Student: The target is a cysteine dioxygenase family protein from a Planctomycetota bacterium, and the binder is an antibody Fv.

Target: MTTSPDPTFAPPIRRLLDRVAAAAKLNDIEATCAGVKAALCEEIVDGGLELPRELVRPASDRYARRLLAKCPDNLFAIVIMVWGTGQGTPIHDHAGKWCVECVYDGRIKVTSYDRLEETETTARFRAEDVVFAEKGNAGALIPPRDYHVIENAREAPSVTIHVYGGEMDGCHAFFPLEADCYEKKWCDLCYTPIE

Starting design: VH: QVQLVQSGAELKKPGSSVKVSCKASGYTSTNGTYNWVKQAPGQGLEWIGRINTFIDTTHYNQDFKDKATLTVDKSTNTAYMELSSLRSEDTAVYYCARVGPPMSQDWGQGTLVTVSS VL: DIQMTQSPSTLSASVGDRVTITCKASENIGDEASWYQQKPGKAPKLLIYGTSKLQTGVPSRFSGSGSGTDFTLTISSLQPDDFATYYCGQYDVDSKTFGQGTKVEVK

This is the structural model for those sequences.
Amino acid sequence: MTTSPDPTFAPPIRRLLDRVAAAAKLNDIEATCAGVKAALCEEIVDGGLELPRELVRPASDRYARRLLAKCPDNLFAIVIMVWGTGQGTPIHDHAGKWCVECVYDGRIKVTSYDRLEETETTARFRAEDVVFAEKGNAGALIPPRDYHVIENAREAPSVTIHVYGGEMDGCHAFFPLEADCYEKKWCDLCYTPIE
Amino acid sequence: QVQLVQSGAELKKPGSSVKVSCKASGYTSTNGTYNWVKQAPGQGLEWIGRINTFIDTTHYNQDFKDKATLTVDKSTNTAYMELSSLRSEDTAVYYCARVGPPMSQDWGQGTLVTVSS
Amino acid sequence: DIQMTQSPSTLSASVGDRVTITCKASENIGDEASWYQQKPGKAPKLLIYGTSKLQTGVPSRFSGSGSGTDFTLTISSLQPDDFATYYCGQYDVDSKTFGQGTKVEVK
């Protein structure tokens, strides 16, 4: 694959890829994230973006994670996340990459966290903000202030589009240990099979 | 309102097994860690193990590795502890405790398991 | 396994007394110590985590200190509600251990 979108993509997806690629080439992370947010919001709300059906099917035991596209020079990757009823994430980071997330369909609760202390195996956190997001709502996550939890906030599947500043195949995730203290683990991130 | 409700007291014969449930309600987060704790009559607290609902790992006190099995049913928000090959020294109150978002630690009311011939 | 040794096992005190309970870990546990209160017939209640941090709703007369292997729970002015059994604990990624308990009873 090249830095250009695959010519076999549907026109709305190809337009999204072109806009994301242009933003990712800016030499300012804030400007990149602003450009990616605008692209996601506008293409979802006004641009007729329709994701392939096979990418938006929920999984039964945990959220689904499926690759839409990856830039060949690894400037960005676009991942589709599908949240069944009651599904969400642990607190996690983004492996040092910027991330922009937008709701494609449904309703999502996002809780941001402030990291208080960290060791090789643990970290302490304090909840900072809670935001509910619906179709076309987007947020940027820029390290080191990118710790958060995403949870489905309705009784039907919700779908989000995530753009990372490079393919993210792992991250730190944090699992409750005691009070505000969490066990720190590196978690490999795999793609959910296409069904 | 959050709470953990454990299954009722059990009277069991030696050699049998028992499965204690711990149903969580009122929590909005799916990322919880459940600890199980034994307290024999007149004794202190003894950690059995823990299970997190997100990562497919458990941690056991070595003394309970061949005695206890921890599971979770995510669809019902219920944690389970099964004790096998029951003996008289397994007579105790067993507690579940949940740690997770929001920042809290909640304990179930305890389940008395009595093993007698 | 990490062992937590509490001292004393029983403590007699009067309302208004300053009460100190100590706990020694068999190896360095950093700040990963906790303190619990248990009253007869009831589940334990977390008081202190991270050695010195008060759990929400715990009165400020409770405090914790220490590091490494030596930890202390202090009740600055004992109240009638504070007669109970206290447990220290450690928590790390592999295990959780409780001390044997300290019963604080009316003198």

How does the antibody sit?

Tutor: All structures and outcomes here are computed, not measured. Numbering runs sequentially along each chain; antibody residues carry HC or LC, and the rest are the target's.

The antibody grips the stretch from F175 to E183. HC N52, HC F54 and HC I55 gather around F175, while HC T33 hydrogen-bonds to the backbone of P176. E178 takes hydrogen bonds from HC Q105 and LC Y36, plus a salt bridge from LC K96. LC Y49 lies against A179 and D180.

Student: What does HC F54I/I55P do in CDR-H2?

Tutor: The modelled interaction is about the same, so the parent sequence stays. Isoleucine keeps the phenylalanine's contacts with T89 and P90 but loses G88 and F175, while the proline still meets F175. New hydrogen bonds elsewhere, to E151 and E178, may compensate.

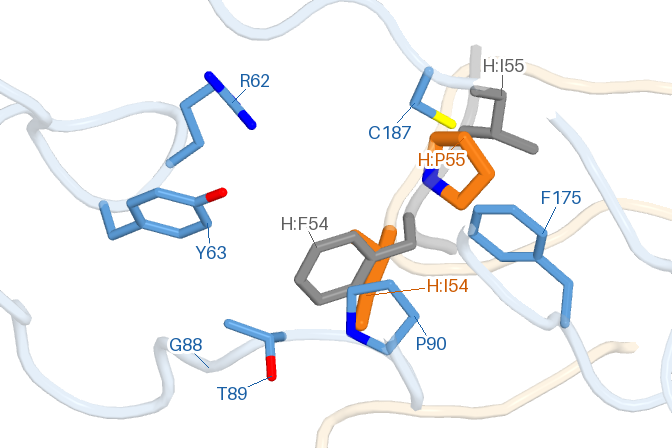
HC F54I/I55P near T89, P90 and F175, with old side chains gray, new ones orange and target residues blue, as in every close-up. Dashes in these pictures mark polar contacts in a single prediction; the discussion ignores those that don't recur across predictions.

Student: And HC T57E, in the same loop?

Tutor: It is predicted to improve binding and joins the parent sequence. Threonine only grazes K185, whereas the longer, negative glutamate forms a salt bridge with it. That presumably outweighs having the like-charged E183 nearby.

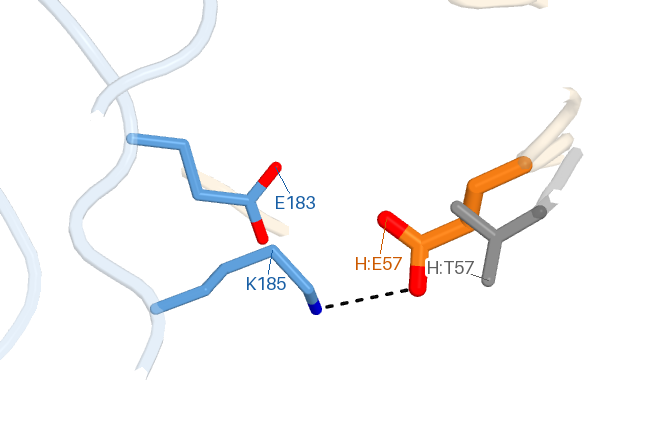
HC T57E with E183 and K185.

Student: What about HC M103S with LC Y91T, one in each CDR3?

Tutor: The pair is computed to be favorable, and both are kept. The methionine lies against D180 and Y182, but serine makes no lasting contact. Threonine holds on to the tyrosine's contacts with L177 and E178 while giving up C181. Smaller side chains may let the loops settle more comfortably, though neither mutation can be credited alone.

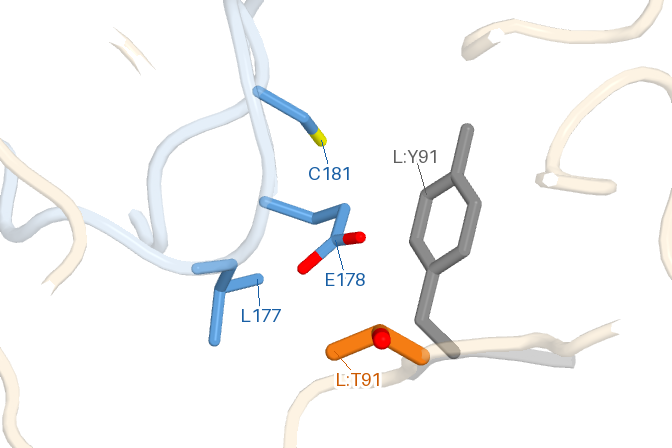
LC Y91T with L177, E178 and C181.

Student: How does HC I55H with LC D31E, in CDR-L1, fare?

Tutor: Predicted binding is essentially unchanged, and neither is adopted. Histidine keeps the contact with F175 but loses K185. The glutamate loses the aspartate's salt bridge to R124, yet also escapes the negative E117, so those effects may cancel.

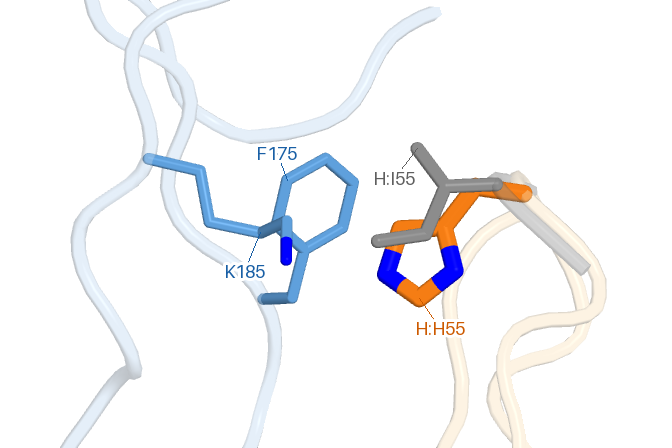
HC I55H with F175 and K185.

Student: Suppose the CDR3 loops take HC G100P and LC T91V?

Tutor: This step is computed to be neutral, leaving the parent sequence as it is. Glycine only brushes P176, and proline has no consistent contact. Valine, shaped like threonine but lacking its hydroxyl, stays against E178 and loses L177. The hydroxyl seems dispensable in this pairing.

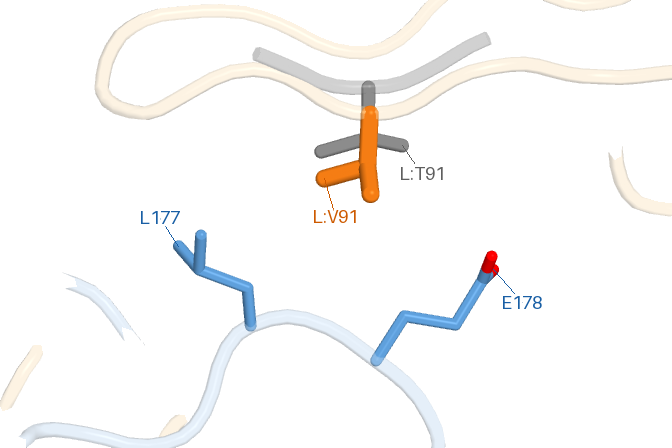
LC T91V with L177 and E178.

Student: What happens with HC F54P?

Tutor: The modelled interaction gets much weaker, and the mutation is dropped. In this parent sequence, the phenylalanine touches R62, Y63, P90 and F175, and its backbone hydrogen-bonds to R62. Proline retains only F175. It probably covers too little of this patch, and it also constrains the backbone.

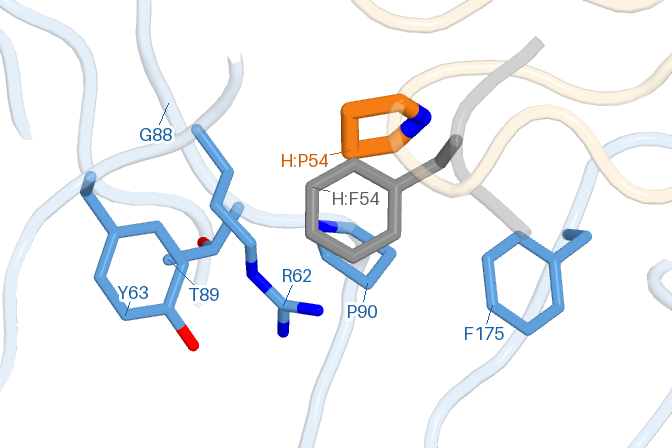
HC F54P with R62, Y63, P90 and F175.

Student: And HC S104K, in CDR-H3?

Tutor: It makes no real difference to the prediction and is left out. Serine and lysine both rest against A179. The added positive charge finds no salt bridge, even with D180 next in the target chain.

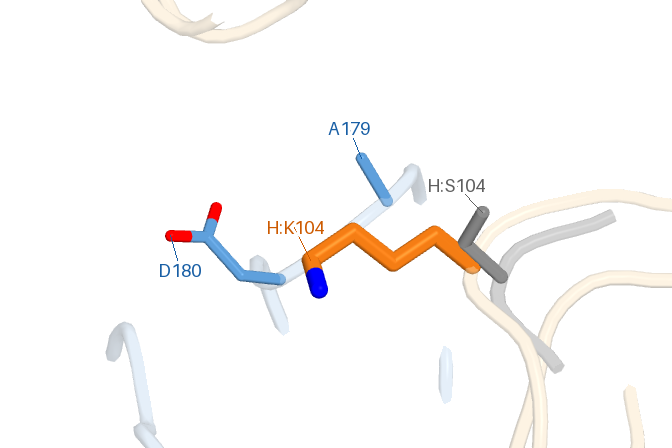
HC S104K with A179 and D180.

Student: What does LC E32L do in CDR-L1?

Tutor: The result is expected to be a stronger binder and becomes the parent sequence. Glutamate's salt bridge with R124 disappears, and leucine only skims R124 and C181, so the local contacts don't explain the gain. CDR-H1 may contribute: HC T28 trades its hydrogen bond to E151 for packing, HC S29 also settles against E151, and HC T30 gains a backbone hydrogen bond with G86.

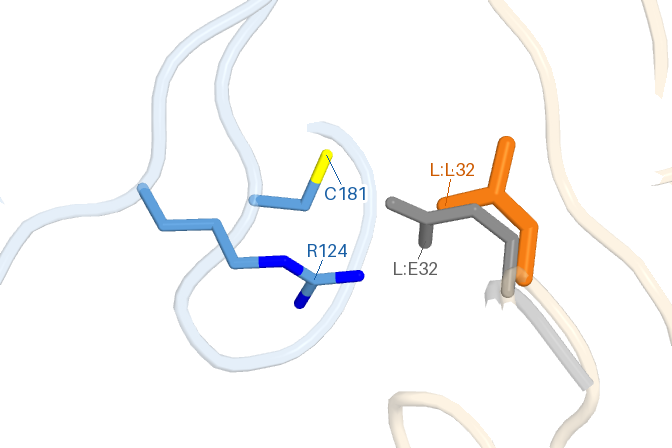
LC E32L with R124 and C181.

Student: How about the framework mutation LC Y49K?

Tutor: It is predicted to impair binding severely, so tyrosine stays. The ring spans A179 and D180, whereas lysine touches only A179. A flexible chain seems a poor substitute for that flat surface. HC T28 and HC S29 also lose their hold on E151.

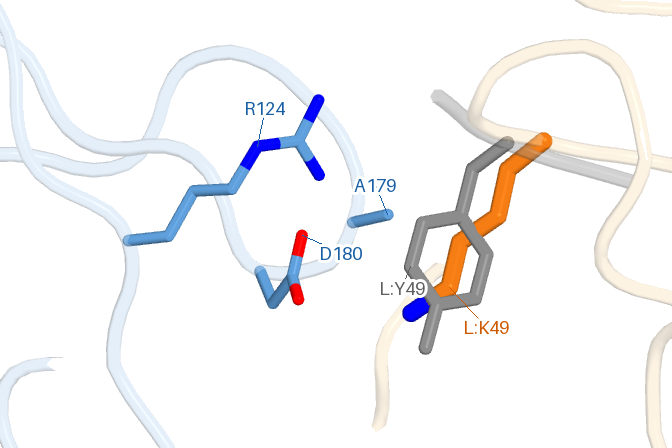
LC Y49K with R124, A179 and D180.

Student: And HC R50Y/G100H, across CDR-H2 and CDR-H3?

Tutor: That combination is computed to be unfavorable and is set aside. Tyrosine rests against L177, which arginine hardly reaches, and histidine, like glycine, only brushes P176. CDR-H1 loses some contact with E151, but the cause is unclear, and the two mutations can't be separated.

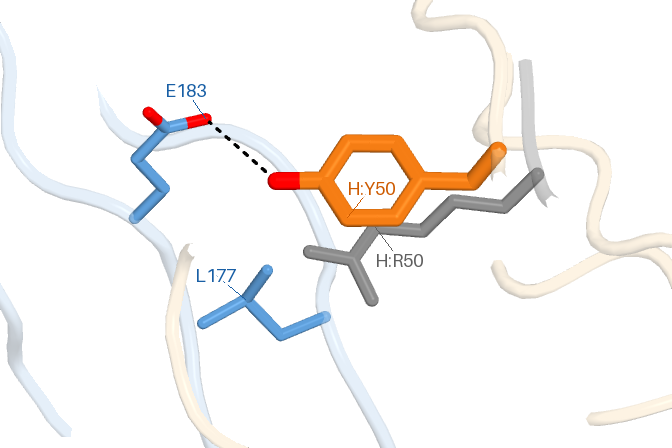
HC R50Y with L177 and E183.

Student: What if HC F54P is made in the current parent sequence?

Tutor: The modelled interaction gets weaker, and phenylalanine remains. Here its ring covers T89, P90, F175 and P176. Proline keeps only T89 and P90, and the antibody shifts on the target. Since isoleucine is tolerated alongside HC I55P, the trouble may be proline's small size or rigidity rather than the missing aromatic ring.

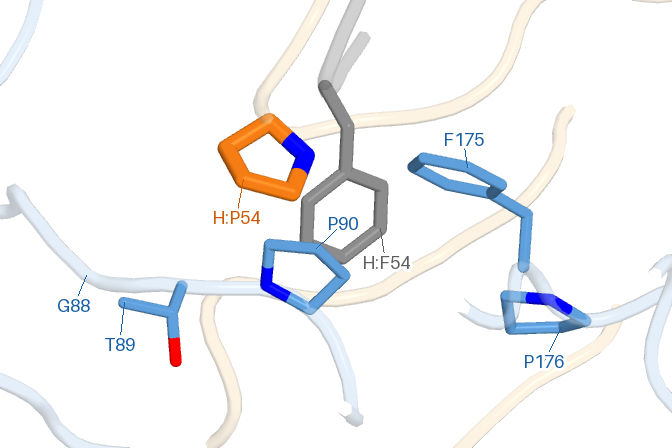
HC F54P with T89, P90, F175 and P176.

Student: What about HC S103D?

Tutor: This variant is expected to be a weaker binder, so serine is retained. Serine lightly touches A179, D180 and Y182, while aspartate grazes only Y182. A negative charge is plausibly unwelcome so near D180.

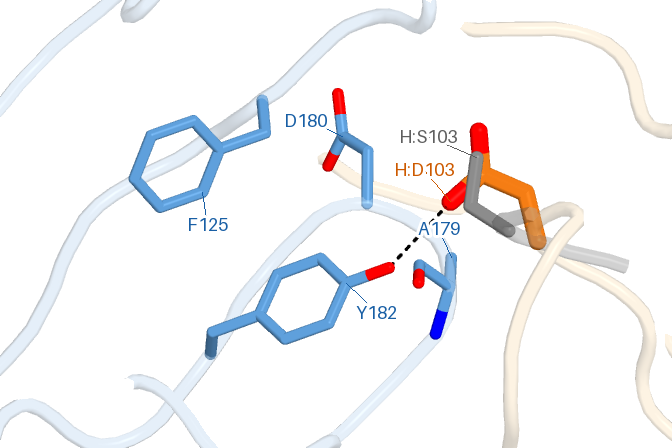
HC S103D with A179, D180 and Y182.

Student: And HC P101E, in that same loop?

Tutor: It is predicted to impair binding and is not kept. Proline sits at the fringe of Y113, P176 and Y182. Glutamate loses P176 and gains no salt bridge, and CDR-H1 contacts with E151 are lost too. The proline may matter mainly for shaping its loop.

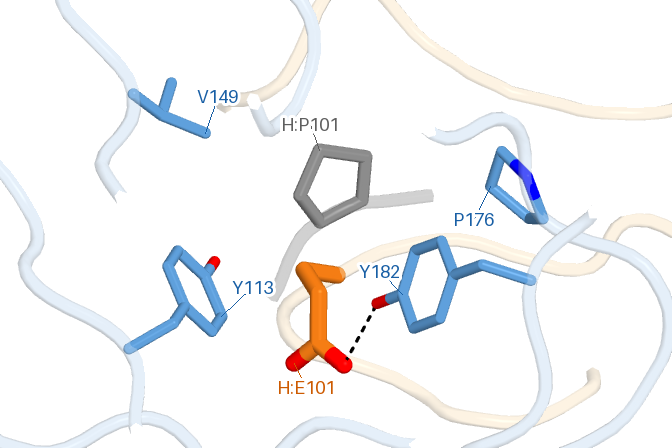
HC P101E with Y113, P176 and Y182.

Student: How does HC I55F turn out?

Tutor: It is computed to be strongly unfavorable, and isoleucine stays. The ring keeps F175 but swaps K185 for C187, while CDR-H1 loses contacts with E151 and G86. Losing K185 is unlikely to be the whole reason, since the histidine variant loses it too. With proline and histidine both tolerated in paired mutations, phenylalanine may simply be too bulky.

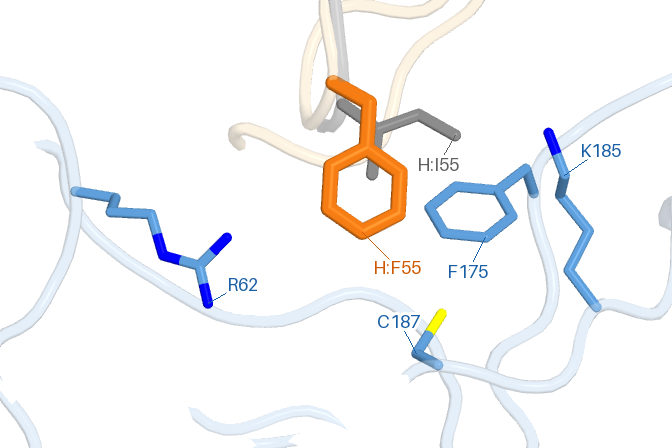
HC I55F with F175, K185 and C187.

Student: What does LC D31Q/Y49K do?

Tutor: The modelled interaction gets far weaker, so neither is carried forward. Glutamine loses the aspartate's salt bridge to R124. Lysine keeps A179 and now forms a salt bridge with D180, but lies near the positive R124. LC Y49K alone is also predicted to be very damaging, so it could account for the drop, and the glutamine's share is unknown.

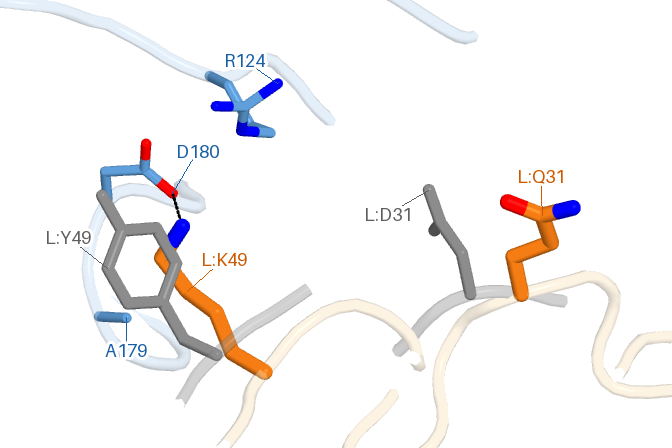
LC D31Q/Y49K with R124, A179 and D180.

Student: Which design comes out best overall?

Tutor: The one with HC T57E/M103S and LC E32L/Y91T. It is expected to be a much stronger binder than the start, and its interface is predicted with confidence.

Final design: VH: QVQLVQSGAELKKPGSSVKVSCKASGYTSTNGTYNWVKQAPGQGLEWIGRINTFIDETHYNQDFKDKATLTVDKSTNTAYMELSSLRSEDTAVYYCARVGPPSSQDWGQGTLVTVSS VL: DIQMTQSPSTLSASVGDRVTITCKASENIGDLASWYQQKPGKAPKLLIYGTSKLQTGVPSRFSGSGSGTDFTLTISSLQPDDFATYYCGQTDVDSKTFGQGTKVEVK

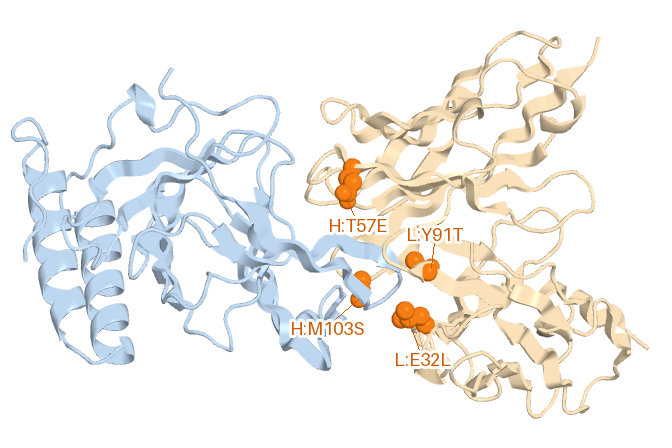
The whole final complex, with the target pale blue, the binder pale orange and side chains that differ from the start as orange spheres.

Student: So what does this target want from a binder?

Tutor: The predictions favor nonpolar cover for F175, P176 and the T89–P90 loop, with a sizeable hydrophobic residue at HC 54 and a moderate one at HC 55. They favor tyrosine at LC 49 over A179 and D180, and glutamate at HC 57 for K185.

In the best model, E178 is held by LC K96 and the hydroxyls of LC S34, LC Y36 and LC T91, while CDR-H1 hydrogen-bonds to E151 and G86. Small residues at HC 103 and LC 91 do well together, and leucine is preferred to glutamate at LC 32.

The predictions argue against proline at HC 54, phenylalanine at HC 55, lysine at LC 49, acidic residues at HC 101 or HC 103, and the HC R50Y/G100H pair. A salt bridge is no guarantee of a better prediction, especially when it replaces a well-placed ring.